The target is the cation tolerance protein CutA from Vibrionaceae.

Target sequence: MYKLEIFCQPDQKDKVLSTLHEAGVDKIGNYDHCWAIGSVTGSHRALLGSSPVFGSIGGVENYPLLKVEINVERQFVQGIVAQLKECLGWEEPLVNVLKLHNNEFDFS

Starting binder sequence: SEAIEEFFRKILRLARIAGIKLLDEEDGEEFEGFIPFAARLFERRGLPMEEFESVIRRLRRQLRRESQ

The two are predicted to dock like this:
């Protein structure tokens, strides 16, 4: 089992959620739309050589982002990441893939 | 059918985005791991599952061709 952390702009939320739902990875038992959505602040500073030099020189930029979290089985990770890259454009989506070890322990 | 052709174009596009290559005589681990995902999408589109194997064979042929 893996957790995906999907970062997107607020106006991309519906695209991300519909992508996950169409792939059916949001289903847990008899429930669907099973995900968590958080508001976060993204941050960056453009450096020389990575963007237009003099049109982008400034301090650290902060901006609103959404973080969508969902648990998926190993076999669906590659395809879901590909779908997200397709719907959000290659350069925009940051997707982290985290291995979950919950089933190695007994929490009862 | 036209729905199956549309699915094939979609799944081929996704395989390319995923960087799946078939460079040798054996199917790669990445391609084999992609099959369950493709099956899930095929099923959820309501497509006849008896046609799925032929779609996967066609996908394999096309990816092998592109990897050479």
């Amino acid at each position: 089992m893996y957790k995906l952390e999907i970062f997107c702009q607020p106006d991309q939320k519906d695209k991300v959620l519909s992508t996950l739902h169409e792939a059916g990875v949001d289903k847990i038992g008899n429930y669907d739309h099973c995900w968590a959505i958080g508001s976060v602040t993204g941050s960056h500073r453009a450096l020389l050589g990575s963007s237009p030099v003099f049109g982008s020189i400034g301090g650290v930029e902060n901006y609103p982002l959404l973080k969508v979290e969902i648990n998926v089985e190993r076999q669906f990770v590659q395809g879901i990441v590909a779908q997200l890259k397709e719907c959000l454009g290659w350069e925009e989506p940051l997707v982290n893939v985290l291995k979950l070890h919950n089933n190695e322990f007994d929490f009862s | 059918s036209e729905a199956i052709e549309e699915f094939f174009r979609k799944i081929l596009r996704l395989a390319r985005i995923a960087g799946i290559k078939l460079l040798d005589e054996e199917d790669g681990e990445e391609f084999e791991g992609f099959i369950p995902f493709a099956a899930r999408l095929f099923e959820r589109r309501g497509l006849p599952m008896e046609e799925f194997e032929s779609v996967i064979r066609r996908l394999r042929r096309q990816l092998r061709r592109e990897s050479q």

None of the binders described here has been made or assayed, so all structures and effects on binding are predictions.

## Step 1: Position 40

Mutating binder arginine 40 to alanine signals a possible loss of predicted affinity. In the second helix of the starting design, Arg40 hydrogen-bonds to the backbone of target Gly24 and rests against target Phe76. Alanine is probably too short for either role, and the variant has no reliable placement on the target.

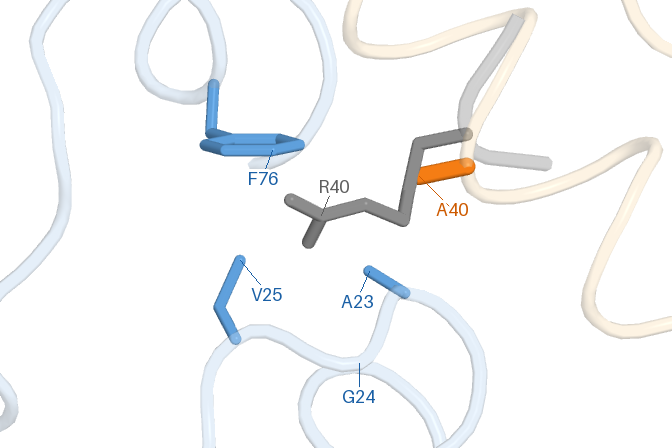
Arginine 40 to alanine, with the old side chain in gray, the new one in orange, and target Ala23, Gly24, Val25 and Phe76 in blue. Dashes in these pictures mark polar contacts in a single prediction; the discussion ignores those that don't recur across predictions.

## Step 2: Position 34

With binder phenylalanine 34 mutated to glycine, the modelled complex seems far more loosely bound. Phe34, in the second helix, only grazes target Gly79, so direct contact hardly explains why no convincing binding mode remains. The ring may support the binder's own fold, and glycine may also destabilize the helix.

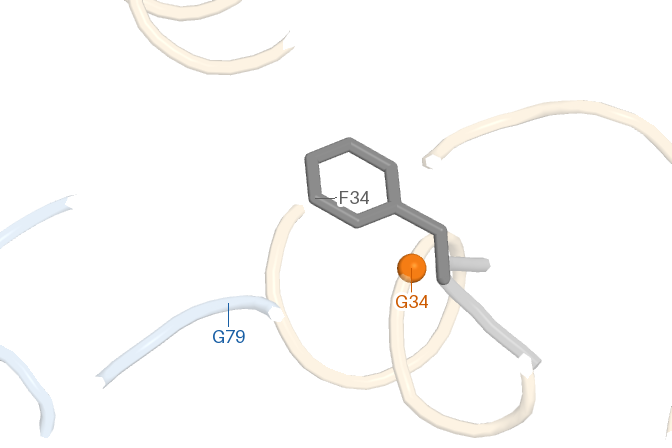
Phenylalanine 34 to glycine, beside target Gly79.

## Step 3: Positions 10, 14 and 41

With binder lysine 10 mutated to threonine, leucine 14 to phenylalanine and leucine 41 to alanine, predicted binding comes out much weaker than for the parent sequence, still the starting design. In the first helix, Lys10 forms a salt bridge with target Glu86, while Leu14 lies against target Ala82, Gln83 and Glu86. In the second, Leu41 covers target Ala23. The variant cannot be placed with confidence. Lost charge pairing, crowding and reduced nonpolar contact are all plausible causes that this step cannot separate.

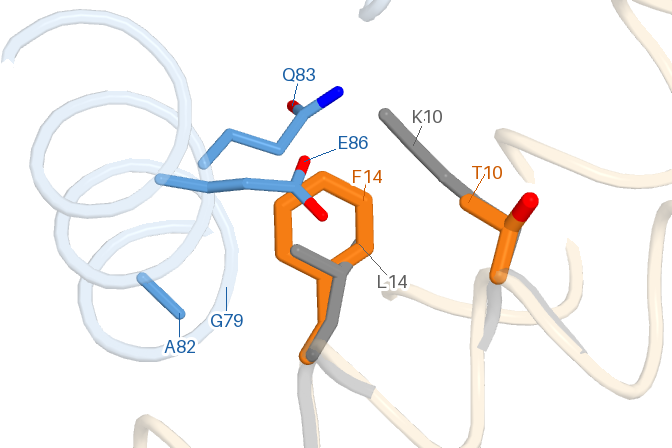
Leucine 14 to phenylalanine and lysine 10 to threonine, overlaid on the parent pose near target Gly79, Ala82, Gln83 and Glu86.

## Step 4: Position 34

The predicted effect of mutating binder phenylalanine 34 to serine is to reduce binding sharply. The light contact with target Gly79 again gives way to an uncertain placement. Since serine lacks glycine's unusual flexibility, loss of the large hydrophobic ring is the likelier common cause.

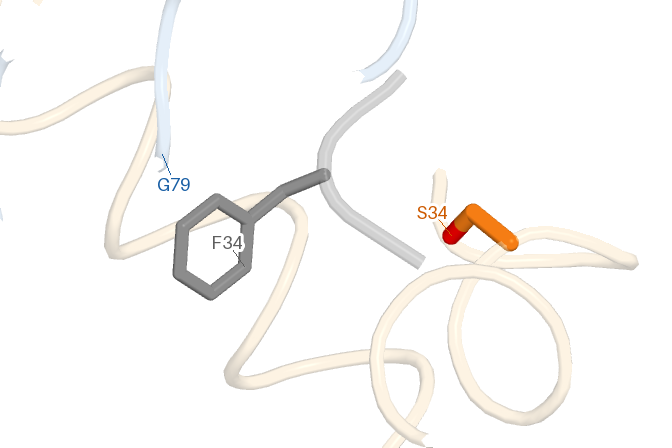
Phenylalanine 34 to serine, overlaid on the parent pose beside target Gly79.

## Step 5: Position 40

Mutating binder arginine 40 to glutamine signals a possible gain in predicted affinity. Gln40 keeps the contact with target Phe76, but its hydrogen bond goes to the backbone of target Ala23 instead of Gly24. A shorter, neutral amide may fit better where this target helix ends. The variant becomes the parent sequence.

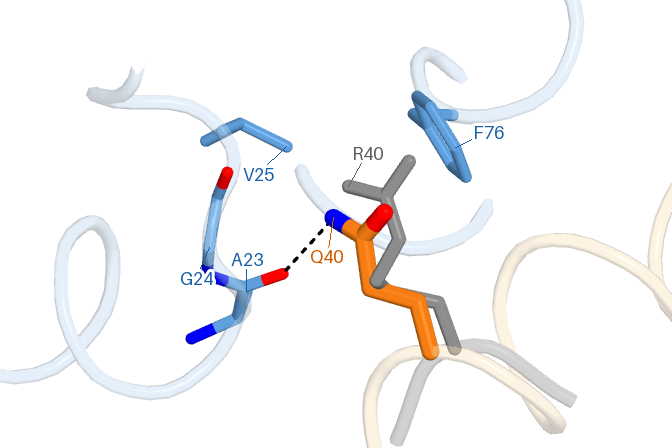
Arginine 40 to glutamine, with target Ala23, Gly24, Val25 and Phe76.

## Step 6: Position 42

With binder phenylalanine 42 mutated to alanine, the computed complex seems much more loosely bound. Phe42, in the second helix, has no persistent contact with the target, yet the variant lacks a well-defined binding mode. The interface offers no explanation, although the ring may help hold the binder's helices together.

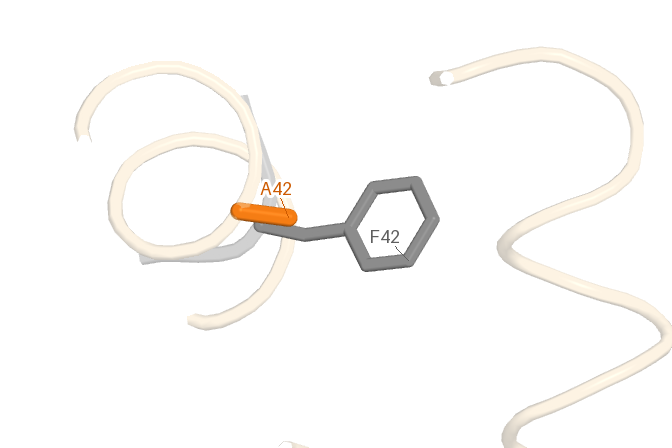
Phenylalanine 42 to alanine, overlaid on the parent pose, with no target residue close enough to draw.

## Step 7: Position 36

With binder proline 36 mutated to alanine, predicted binding comes out stronger than for the parent sequence. Both residues sit against target Gln75. Elsewhere, binder Glu30 gains contact with target Gln78, binder Ala18 loses its backbone hydrogen bond to that residue, and binder Phe37 loses contact with target Gln83. Proline lacks the backbone amide hydrogen that a helix uses, so its removal may let the second helix settle more regularly. Ala36 is carried forward.

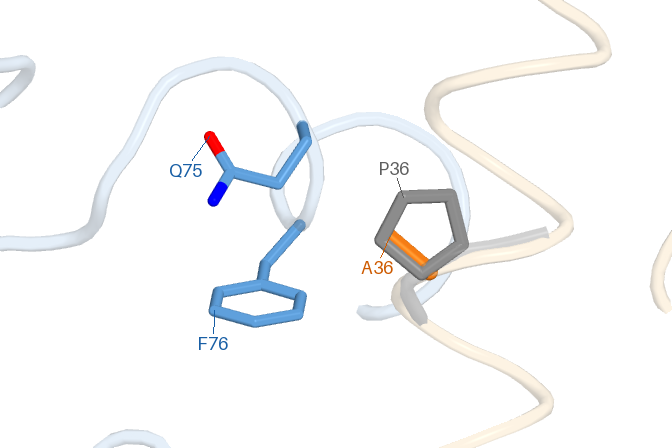
Proline 36 to alanine, with target Gln75 and Phe76.

## Step 8: Position 39

Mutating binder alanine 39 to arginine does essentially nothing to predicted binding. Although the position lies in the second helix next to binder Gln40, neither side chain engages the target consistently, which suggests that it faces away from the interface. Ala39 stays.

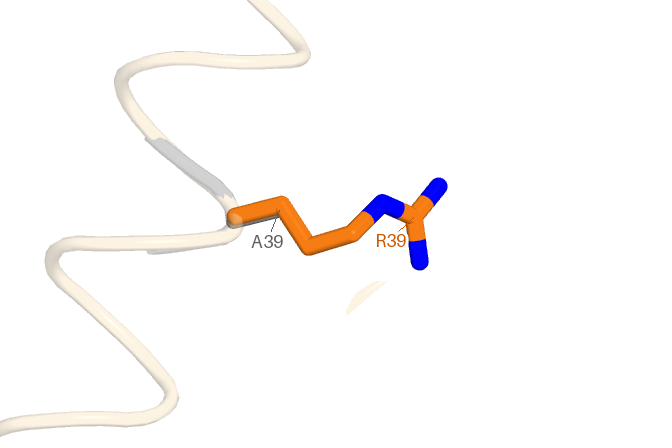
Alanine 39 to arginine, with no target residue close enough to draw.

## Step 9: Position 40

Mutating binder glutamine 40 back to arginine signals a possible loss of predicted affinity. Arg40 spreads over target Ala23, Gly24 and Phe76, and the hydrogen bond returns from the backbone of Ala23 to that of Gly24. Broader contact evidently need not be better, perhaps because partly burying a charge is costly. In agreement with step 5, Gln40 is retained.

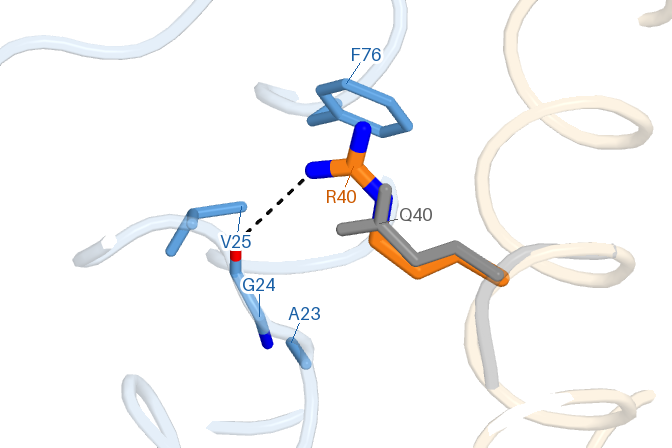
Glutamine 40 to arginine, with target Ala23, Gly24, Val25 and Phe76.

## Step 10: Position 37

With binder phenylalanine 37 mutated to leucine, the modelled complex seems far more loosely bound. From the second helix, Phe37 covers target Phe76, Gly79 and Ile80, whereas leucine exchanges Ile80 for target Ala23. Binder Ile17, Glu30 and Ala36 also lose contact with target Glu86, Gln78 and Gln75, respectively, although binder Arg44 gains packing against target Glu22. Glycine leaves an opening on a helix surface, and a flat ring probably fills it better than a branched chain.

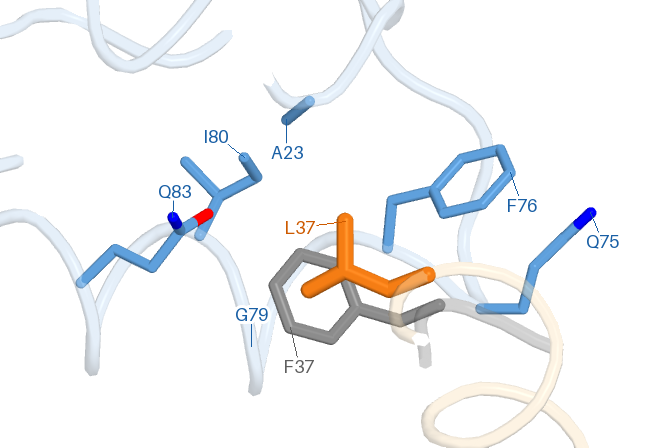
Phenylalanine 37 to leucine, with target Ala23, Phe76, Gly79 and Ile80.

## Step 11: Positions 10, 30 and 35

With binder lysine 10 mutated to glutamate, glutamate 30 to aspartate and isoleucine 35 to valine, computed binding comes out stronger than for the parent sequence. In the second helix, Asp30 preserves the contact with target Gln78 and adds a salt bridge to target Arg74, while position 35 has no lasting target contact before or after. Glu10 gives up the salt bridge to target Glu86 and only brushes target Gln83.

Binder Ala18 and Phe37 now pack against target Gln78 and Gln83, respectively, and binder Leu14 and Ile17 both lose contact with target Glu86. The new charge pair may outweigh the old one, but no mutation can be credited alone. All three enter the parent sequence.

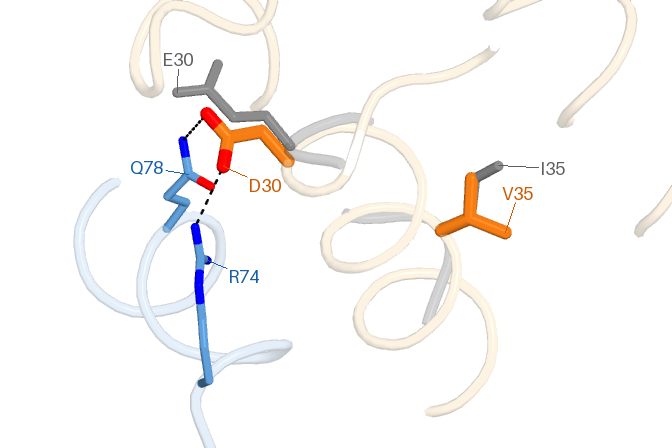
Glutamate 30 to aspartate and isoleucine 35 to valine, with target Arg74 and Gln78.

## Step 12: Positions 13, 30 and 37

The predicted effect of mutating binder arginine 13 to glutamine, aspartate 30 to asparagine and phenylalanine 37 to tryptophan is to reduce binding greatly. At position 13, in the first helix, a salt bridge to target Glu86 becomes a hydrogen bond. Asn30 loses the bridge to target Arg74 and scarcely reaches target Gln78. Trp37 retains target Phe76, Gly79 and Gln83 but not Ile80. Both the neutralized charges and an oversized ring may contribute.

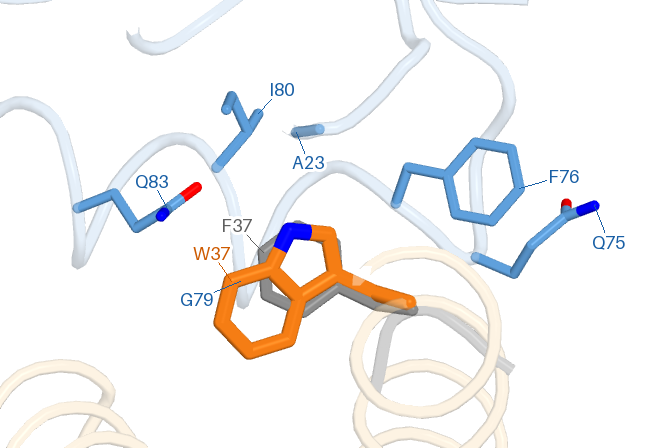
Phenylalanine 37 to tryptophan, with target Phe76, Gly79, Ile80 and Gln83.

## Step 13: Position 36

Mutating binder alanine 36 to phenylalanine appears neutral for predicted affinity. The ring keeps the contact with target Gln75 and extends to target Phe76, but binder Phe37 loses its contact with target Ile80. These changes may cancel, and Ala36 remains.

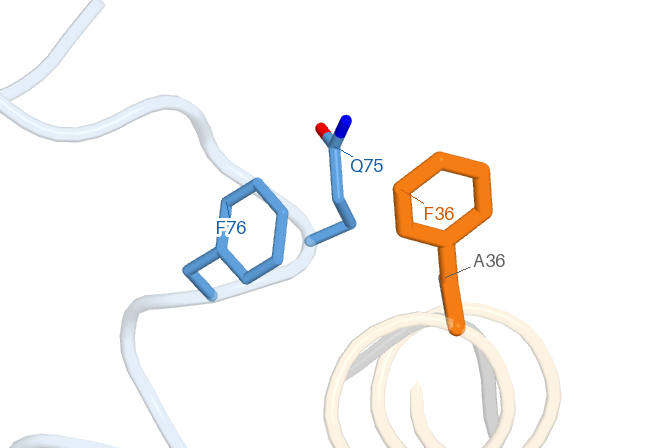
Alanine 36 to phenylalanine, with target Gln75 and Phe76.

## Step 14: Positions 20, 29 and 44

With binder isoleucine 20 mutated to serine, glutamate 29 to glutamine and arginine 44 to threonine, the predicted complex seems much more loosely bound. Position 20, in a loop, loses a marginal contact with target Gln78, and position 29 loses its packing and salt bridge with target Arg74. Arg44 hydrogen-bonds to the backbone of target His21 and Glu22 and lies against target Gly24, whereas Thr44 merely skims Glu22. The binder shifts on the target, plausibly because polar anchors at both ends of its second helix go at once.

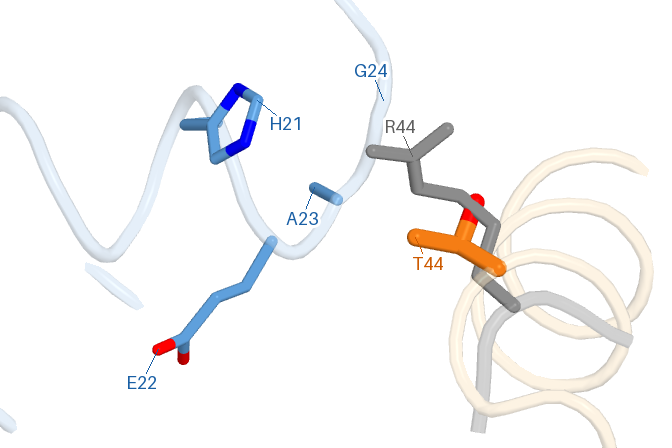
Arginine 44 to threonine, with target His21, Glu22, Ala23 and Gly24.

## Step 15: Positions 20, 37 and 40

With binder isoleucine 20 mutated to arginine, phenylalanine 37 to isoleucine and glutamine 40 to leucine, predicted binding comes out far weaker than for the parent sequence. No dependable arrangement of the complex emerges. Ile37 removes the ring over target Gly79, the Leu40 side chain cannot hydrogen-bond to target Ala23, and Arg20 adds charge to the loop near target Gln78. Step 10 casts suspicion on position 37, but its share is not isolated here.

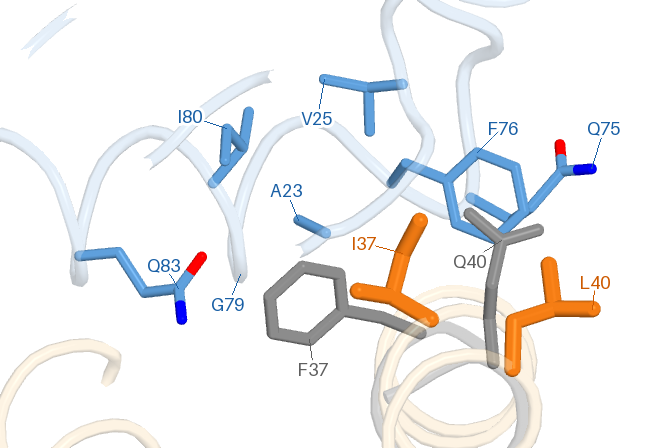
Phenylalanine 37 to isoleucine and glutamine 40 to leucine, overlaid on the parent pose near target Ala23, Phe76, Gly79 and Ile80.

## Step 16: Positions 17, 33 and 36

The computed effect of mutating binder isoleucine 17 to histidine, glycine 33 to threonine and alanine 36 to valine is to reduce binding severely. In the parent sequence, Ile17 on the first helix meets target Ala82 and Lys85, while Ala36 and, faintly, Gly33 touch target Gln75. The variant's placement is unresolved. Histidine may be too polar for its site, and two β-branched residues may strain or crowd the second helix, but their effects cannot be told apart.

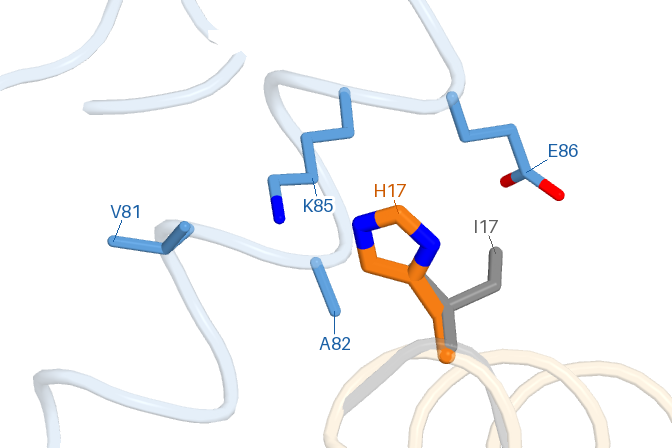
Isoleucine 17 to histidine, overlaid on the parent pose near target Val81, Ala82, Lys85 and Glu86.

## Step 17: Position 36

Mutating binder alanine 36 to lysine signals little or no change in predicted affinity. Lysine rests against target Gln75 as alanine does, and finds no charged partner. Together with step 13, this suggests an edge position with room for long side chains. The parent sequence keeps Ala36.

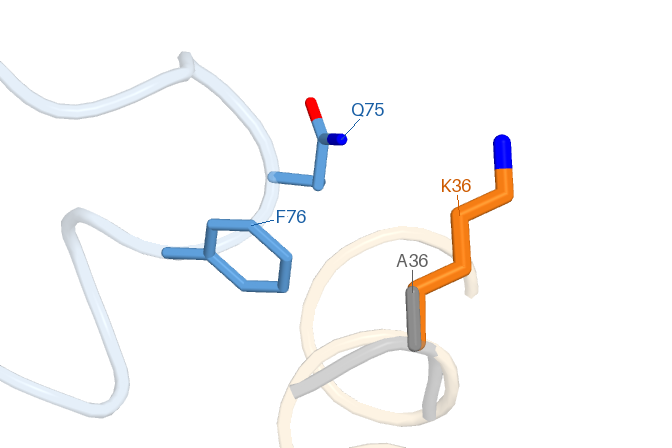
Alanine 36 to lysine, with target Gln75 and Phe76.

## Step 18: Position 37

With binder phenylalanine 37 mutated to serine, the modelled complex seems far more loosely bound. Phe37 spans target Phe76, Gly79, Ile80 and Gln83, and without it no credible binding mode is found. A small polar side chain presumably leaves this largely nonpolar patch uncovered.

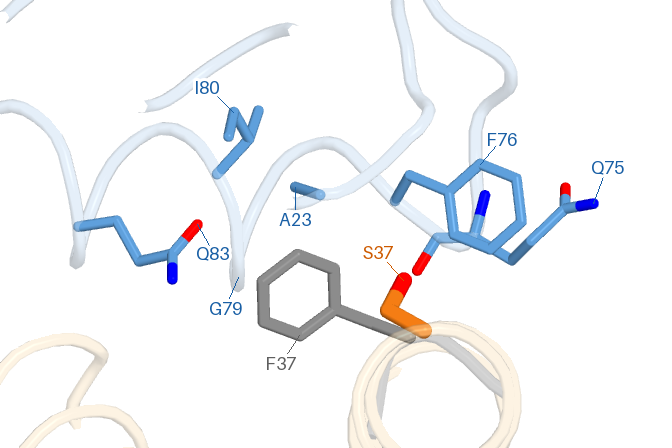
Phenylalanine 37 to serine, overlaid on the parent pose near target Phe76, Gly79, Ile80 and Gln83.

## Step 19: Position 32

Mutating binder glutamate 32 to lysine does essentially nothing to computed binding. Neither residue makes sustained contact with the target, so the charge reversal probably falls on a solvent-facing part of the second helix. The mutation is not kept.

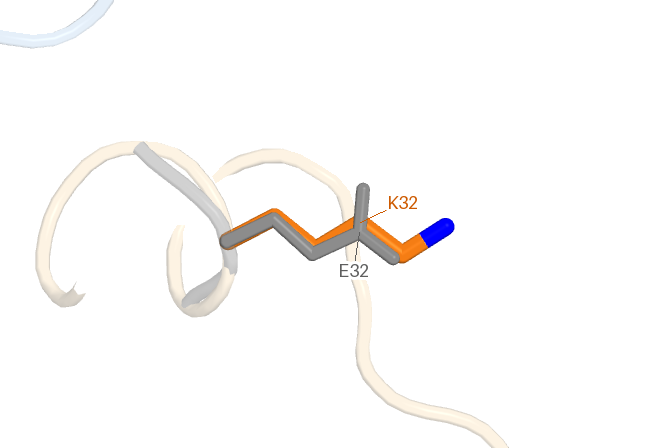
Glutamate 32 to lysine, with no target residue close enough to draw.

## The resulting design

The best design is that of step 11, which is predicted to bind far better than the starting design and has a confidently modelled interface. It combines lysine 10 to glutamate, glutamate 30 to aspartate, isoleucine 35 to valine, proline 36 to alanine and arginine 40 to glutamine.

Final binder sequence: SEAIEEFFREILRLARIAGIKLLDEEDGEDFEGFVAFAAQLFERRGLPMEEFESVIRRLRRQLRRESQ

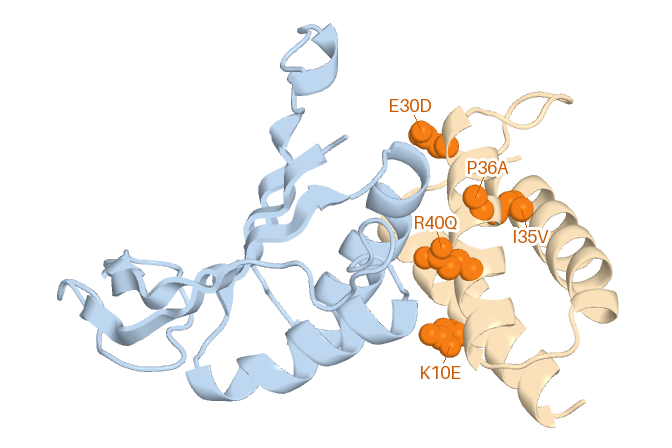
The whole final complex, with the target in pale blue, the binder in pale orange and the side chains that differ from the start as orange spheres.

The predictions favor a hydrophobic center built on binder Phe37, lying over target Phe76, Gly79, Ile80 and Gln83. Around it, aliphatic binder residues Leu14 and Ile17 meet target Ala82, and binder Leu41 covers target Ala23. Binder Phe34 and Phe42 also appear to need their bulk, probably to support the fold.

At the rim, the favored design pairs acidic binder Glu29 and Asp30 with target Arg74, and basic binder Arg13 with target Glu86. Binder Gln40 and Arg44 supply hydrogen bonds to the target backbone from His21 to Ala23. Among these polar positions, only 40 is examined alone, and there glutamine is preferred to arginine, and arginine to alanine.

Binder position 36 accepts alanine, phenylalanine or lysine about equally, and positions 32 and 39 tolerate a positive charge. The predictions argue against proline at position 36, replacing Phe37, shrinking Phe34 or Phe42, and removing several polar anchors together.